The target is the mycofactocin system protein MftB from Devosia.

Target sequence: MTEIAPDTKFSSVDGIEVNRVPDGAMVYQNERERVHFLNPTALIVFELCGLNKTAGEIEAFIADAFGLDVAPTEAVKDCLASLLDEGLVVCAPSSAAP

Starting nanobody binder, numbered sequentially along the chain: DVQLQASGGGSVQAGGSLRLSCVASQNVLSKGLSGWYRQVPGSQRERVALIVVSVLIYAGSVEGRFTISRDNAKNSIYLQMNNLKPEDSAVYYCRALSDGDYWGQGTQVTVSS

Structures and outcomes alike are computed rather than measured, with each effect drawn from a comparison of predicted interfaces.

Problem: After the binder substitutions S34A and V52I, does predicted binding go down?

Solution: No, it goes up. In CDR2, V52 rests against target I44 alone, whereas the longer I52 also reaches F61 and F66. Binder position 34, in CDR1, has no lasting contact in either form, so better filling of this hydrophobic patch is the likely cause, though neither substitution is tested alone. This mutant becomes the parent, the best design so far, on which the next is built.

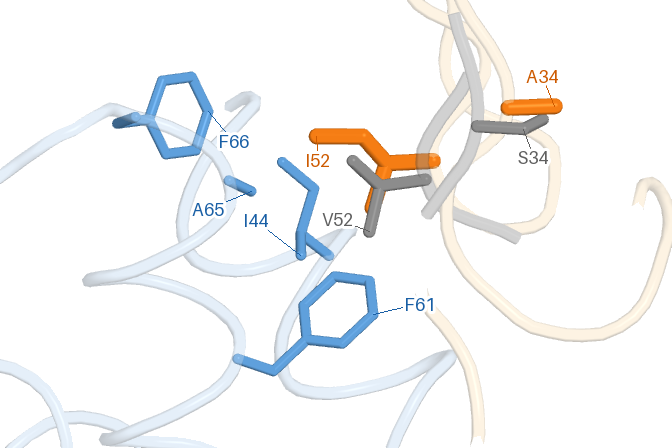
S34A and V52I near target I44, F61, A65 and F66, with old side chains gray, new ones orange and target residues blue. Each close-up shows one of several predicted models, with close polar atoms joined by dashes; the discussion ignores those that don't recur across predictions.

Problem: Can the I52V and L97F mutant out-bind the parent?

Solution: No, it is predicted to fall short. The binder shifts, and V52 touches target E47 in place of I44, F61 and F66. In CDR3, F97 keeps target F61 but gives up the contacts L97 has with D64 and A65. Thinner hydrophobic packing may explain the loss, and the parent stays.

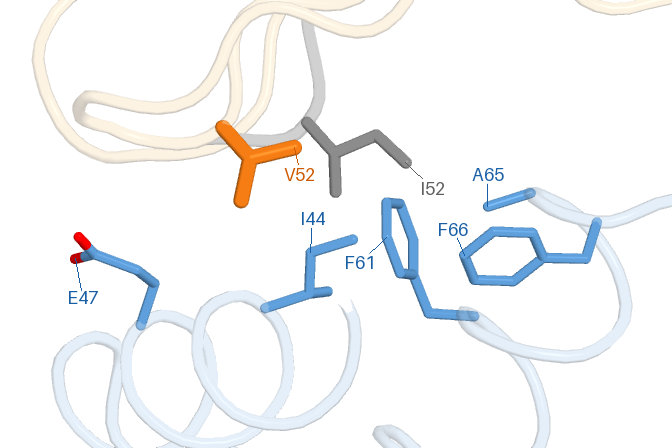
I52V with target I44, E47, F61 and F66.

Problem: Would the nanobody bind better or worse after I52M and S54I?

Solution: Worse, by prediction. M52 keeps target I44 but trades F61 and F66 for E47 and L48. Also in CDR2, I54 retains its backbone hydrogen bonds and adds packing against target V18, R20, L43 and E47, yet lacks the hydroxyl that serine offers E47. The added packing apparently cannot repay these losses.

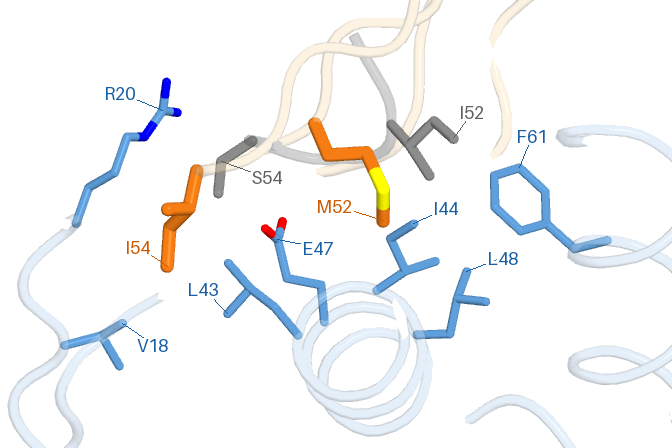
I52M and S54I among target V18, R20, L43, I44, E47, L48 and F61.

Problem: What is the expected effect of V55W and I57F on binding?

Solution: They are expected to diminish it greatly. In the parent's CDR2, V55 lies against target L43 and I44, and I57 against F66. The mutant cannot be placed reliably, so its contacts are unknown. Aromatic rings may be too bulky to sit against these helical residues.

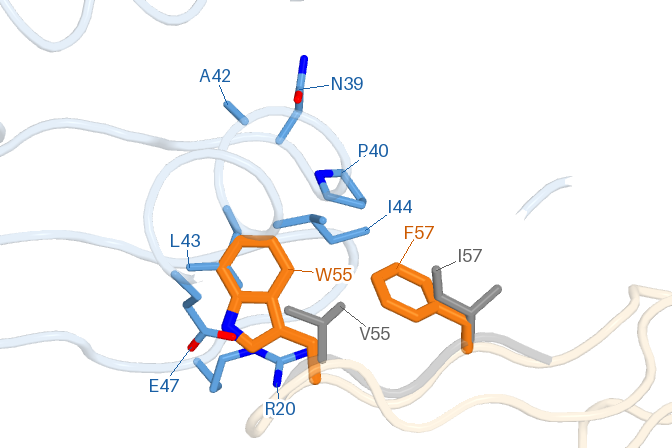
V55W and I57F overlaid on the parent's pose, near target P40, L43, I44 and E47.

Problem: Do L33Q and L56F leave affinity intact?

Solution: No, predicted affinity drops sharply. Binder L33, in CDR1, covers target F61 and A65, while binder L56, in CDR2, only grazes target R20. No dependable pose emerges for the mutant. A polar amide may suit the surface around F61 poorly, but the new phenylalanine could also contribute.

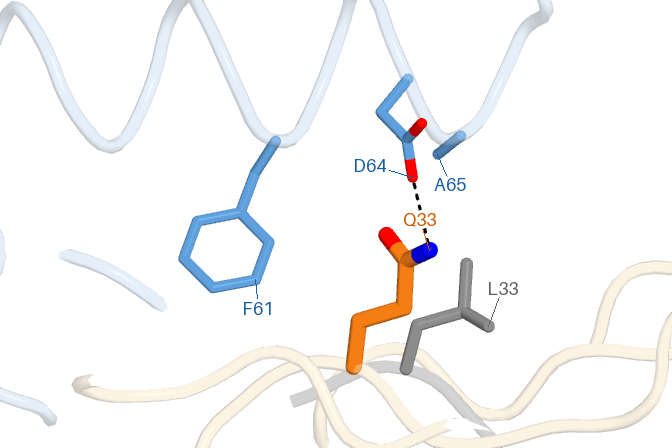
L33Q beside target F61, D64 and A65.

Problem: After L50P and V55P, does predicted binding go down?

Solution: Yes, a long way, and the binder's placement becomes uncertain. In the parent, L50 brushes target A65 and V55 contacts target L43 and I44. Proline removes a backbone NH and restricts the chain, so two in CDR2 plausibly distort its binding shape.

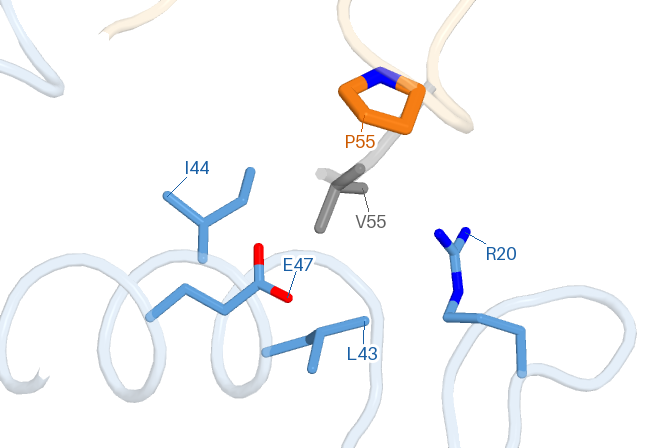
V55P overlaid on the parent's pose, with target R20, L43, I44 and E47.

Problem: Can the L33K and L50I mutant out-bind the parent?

Solution: No, it is predicted to fall far short, with no trustworthy pose to inspect. Lysine brings a charge where binder L33 meets the nonpolar target residues F61 and A65, and burying it is probably costly. Binder L50 has little contact with the target, although isoleucine's different branching might matter too.

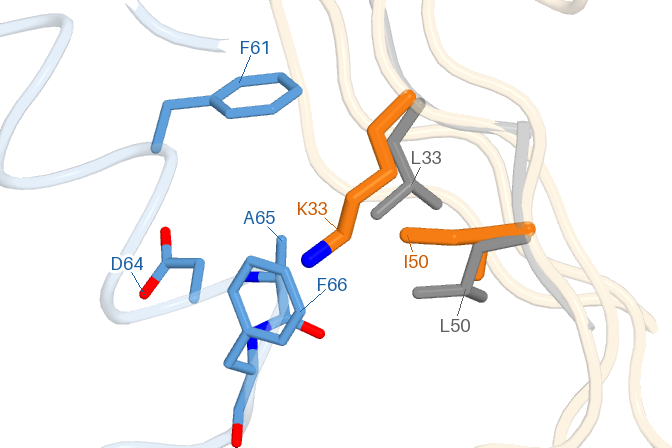
L33K and L50I overlaid on the parent's pose, by target F61, D64, A65 and F66.

Problem: Would binding be better or worse after S54Y and L97I?

Solution: Worse, the prediction suggests. Binder S54 hydrogen-bonds to target R20 and E47, and binder L97 lies against target F61, D64 and A65. The mutant's arrangement is unresolved. Tyrosine may hold its hydroxyl too far out to replace serine's, and isoleucine may fit differently from leucine.

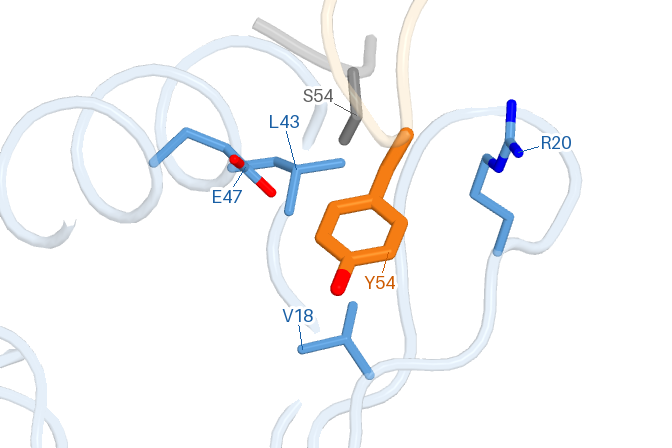
S54Y with target V18, R20, L43 and E47.

Problem: In short, how are G32Y and S54W expected to affect binding?

Solution: They are expected to weaken it severely. Binder G32, in CDR1, scarcely reaches target F61, while binder S54 is held by target R20 and E47. No reliable pose shows where the new rings go. Crowding is a reasonable guess, along with loss of the serine hydroxyl.

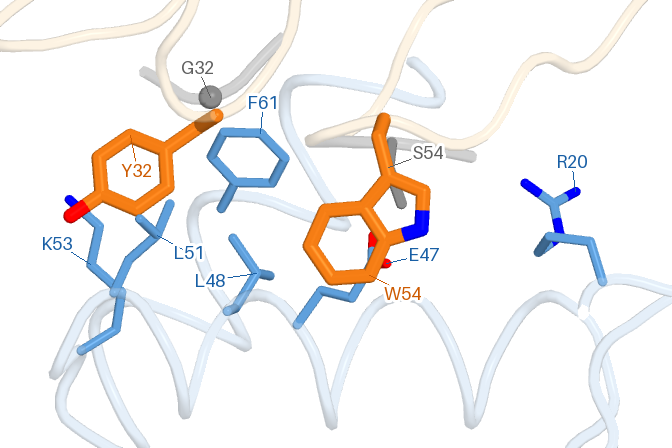
G32Y and S54W overlaid on the parent's pose, near target R20, E47, L51, K53 and F61.

Problem: Is affinity unchanged by L33P and S98A?

Solution: No, predicted affinity actually increases. P33 keeps target F61 and exchanges A65 for L48. In CDR3, S98 has no stable contact, but the backbone of A98 hydrogen-bonds to target K53. In the binder's framework, Y37 gains a hydrogen bond to target D64, and R47 moves its bond from the backbone of target F66 to that of A65. The compact proline may help the loops settle, though credit cannot be divided. Both substitutions pass into the new parent.

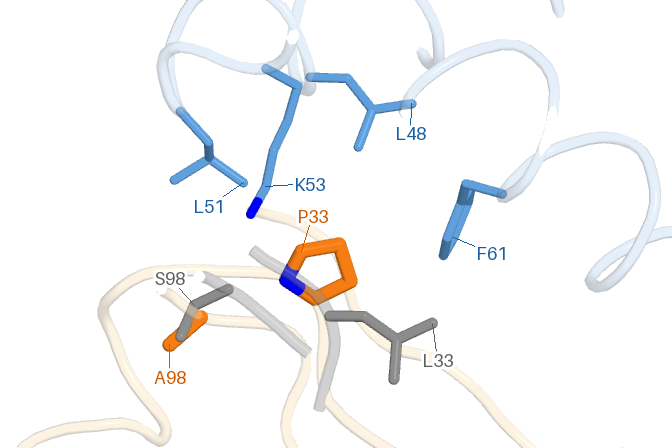
L33P and S98A near target L48, L51, K53 and F61, with the earlier binder laid onto the mutant's pose.

Problem: With I52L and S54D, does modelled binding go down?

Solution: Yes, steeply. In this parent, I52 touches target I44, E47, L48 and F61, but L52 keeps only I44 and E47. D54 forms a salt bridge with target R20 while losing the serine's backbone hydrogen bonds and its side-chain bond to E47. An acid so near target E47 may be repelled, offsetting the attraction to R20.

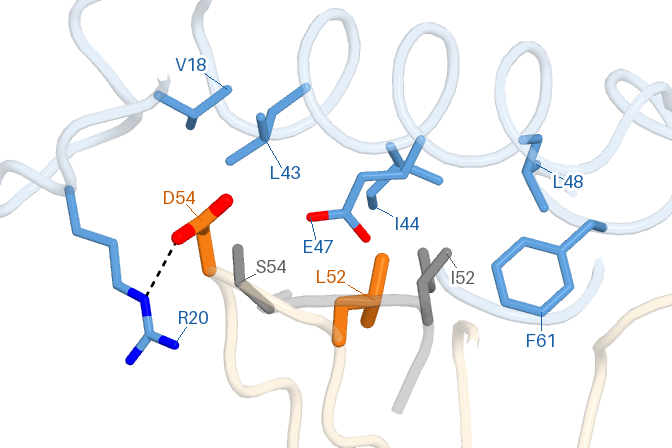
I52L and S54D among target R20, L43, I44, E47, L48 and F61.

Problem: Can a mutant carrying P33F and L50S out-bind the parent?

Solution: No, its predicted binding is far weaker, and its position on the target is unclear. In the parent, P33 meets target L48 and F61, and L50 now rests on target F61 and A65. Phenylalanine may overfill the first site, while serine strips hydrophobic surface from the second.

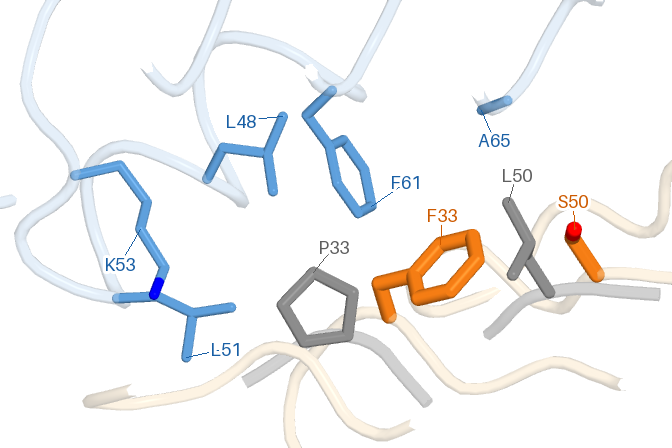
P33F and L50S with target L48, L51, K53, F61 and A65.

Problem: Would the nanobody bind better or worse after I57L and R95Y?

Solution: Worse, as modelled. R95, in CDR3, forms a salt bridge with target D64, whereas the neutral Y95 merely skims F61. L57 keeps target F66 but swaps F61 for A65. The pose changes, and binder I52 loses target E47 and L48. Losing the charge pair probably accounts for part of the decline.

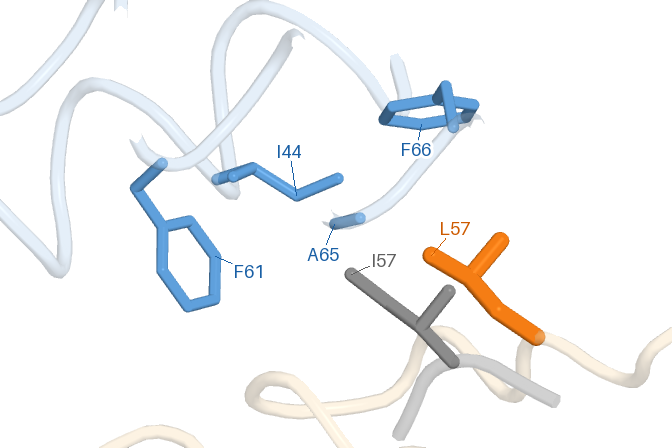
I57L beside target I44, F61, A65 and F66.

Problem: What effect on binding is expected from P33Y and I52M?

Solution: A large decrease is expected. The parent's P33 and I52 both press against target L48 and F61, so the substitutions alter one shared patch. The mutant yields no credible pose, but a large ring and a flexible methionine may fit there less well than the compact residues they replace.

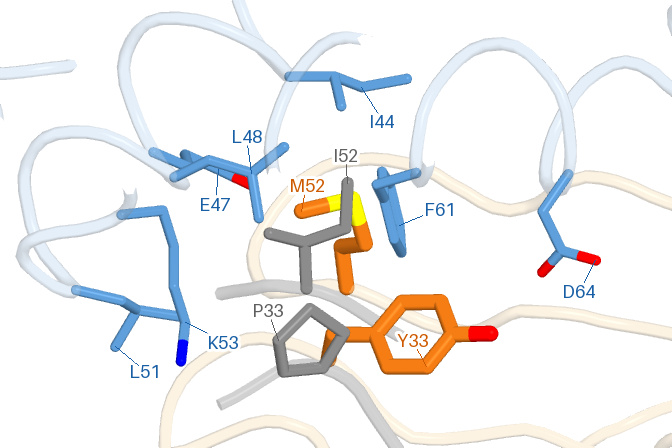
P33Y and I52M near target I44, E47, L48, L51 and F61.

Problem: Do V53Y and S54E leave affinity intact?

Solution: No, computed affinity drops. In CDR2, V53 contacts target E47 and L51, with a backbone hydrogen bond to E47. Y53 loses that bond and lies against target V18, L43, F46 and E47, while E54 keeps only a glancing contact with target R20. The binder moves, and its I52 leaves target L48 and F61. Disruption of the hydrogen-bond network seems to outweigh the new packing.

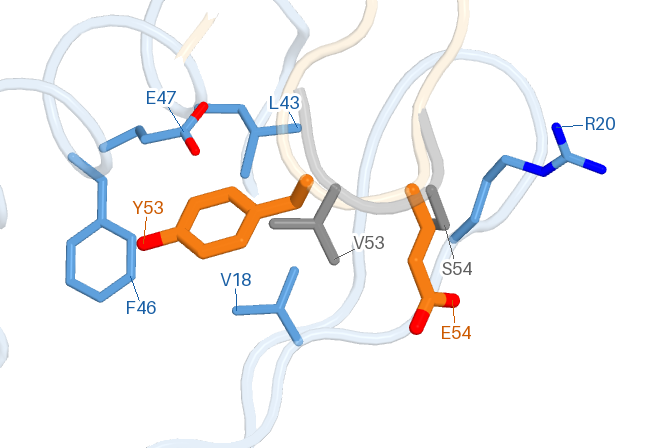
V53Y and S54E near target V18, R20, L43, F46 and E47, with the parent laid onto the mutant's pose.

Problem: After G32Y and L50W, does predicted binding go down?

Solution: Yes, it does. The substituted residues' own contacts do not explain why: Y32 grazes target L51 as glycine does, and W50 meets target F61 and A65 as leucine does. However, binder P33 loses target L48 and F61, suggesting that the added bulk pushes it away.

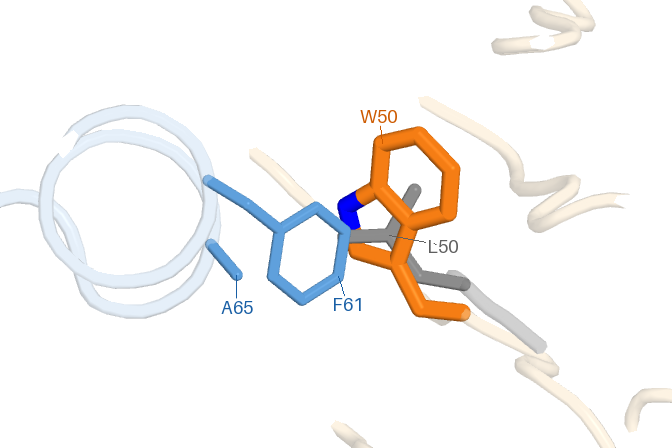
L50W beside target F61 and A65.

Problem: Can the K31S and I52V mutant out-bind the parent?

Solution: No, it is predicted to fall short. In CDR1, K31 lightly touches target L51 and K53, and S31 only L51. The shorter V52 holds target I44 and F61 but misses E47 and L48. Binder S54 and V55 also lose their backbone hydrogen bonds to target E47, so isoleucine may help to seat the whole loop.

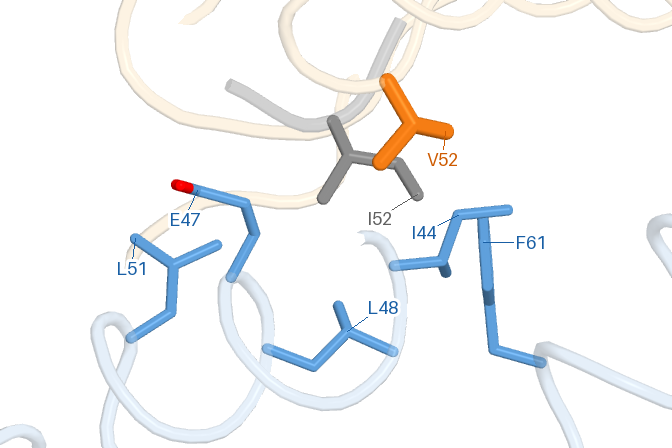
I52V with target I44, E47, L48, L51 and F61.

Problem: Would binding be better or worse after S54T and L97R?

Solution: Better, by prediction. T54 preserves serine's hydrogen bonds to target R20 and E47 and, with an extra methyl group, adds packing against R20. R97 retains leucine's contact with target F61 and its backbone bond to K53, and gains a salt bridge with D64. Each adds an interaction without giving one up, so either or both may be responsible. Both are kept.

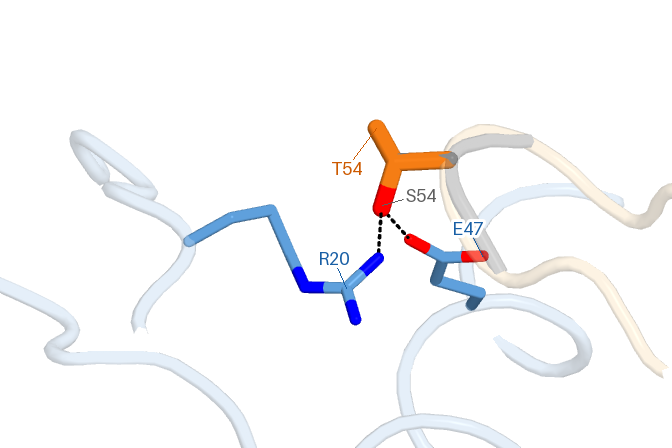
S54T with target R20 and E47.

The best design overall carries L33P, S34A, V52I, S54T, L97R and S98A. It is predicted to bind far better than the starting nanobody, with moderate confidence in the modelled interface.

Final sequence: DVQLQASGGGSVQAGGSLRLSCVASQNVLSKGPAGWYRQVPGSQRERVALIIVTVLIYAGSVEGRFTISRDNAKNSIYLQMNNLKPEDSAVYYCRARADGDYWGQGTQVTVSS

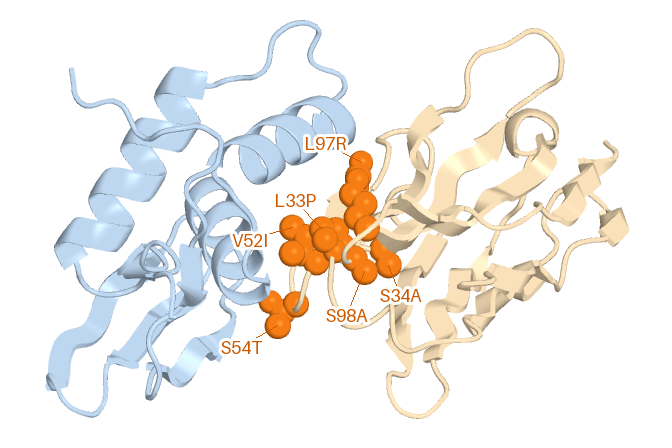
The whole final complex, with the target pale blue, the binder pale orange and side chains that differ from the start as orange spheres.

Against MftB, the predictions favor compact hydrophobic side chains over the target's helical residues L43, I44, L48, L51, F61, A65 and F66. Binder I52 is central, supported by P33, L50, V53, V55 and I57. They also favor a small hydroxyl side chain, threonine or serine, at binder position 54, which joins the CDR2 backbone in bonding to target R20 and E47. Target D64 is best matched by binder arginines at 95 and 97 together with Y37, while the CDR3 backbone holds target K53 and binder R47 bonds to the backbone of target A65.

Because substitutions come in pairs, warnings about single binder positions are inferences. The predictions disfavor glutamine, lysine or aromatic residues at 33, valine, leucine or methionine at 52, and acidic, aromatic or purely hydrophobic residues at 54. They also go against prolines at 50 and 55, loss of the charge at 95, and new aromatic rings at any interface position tried.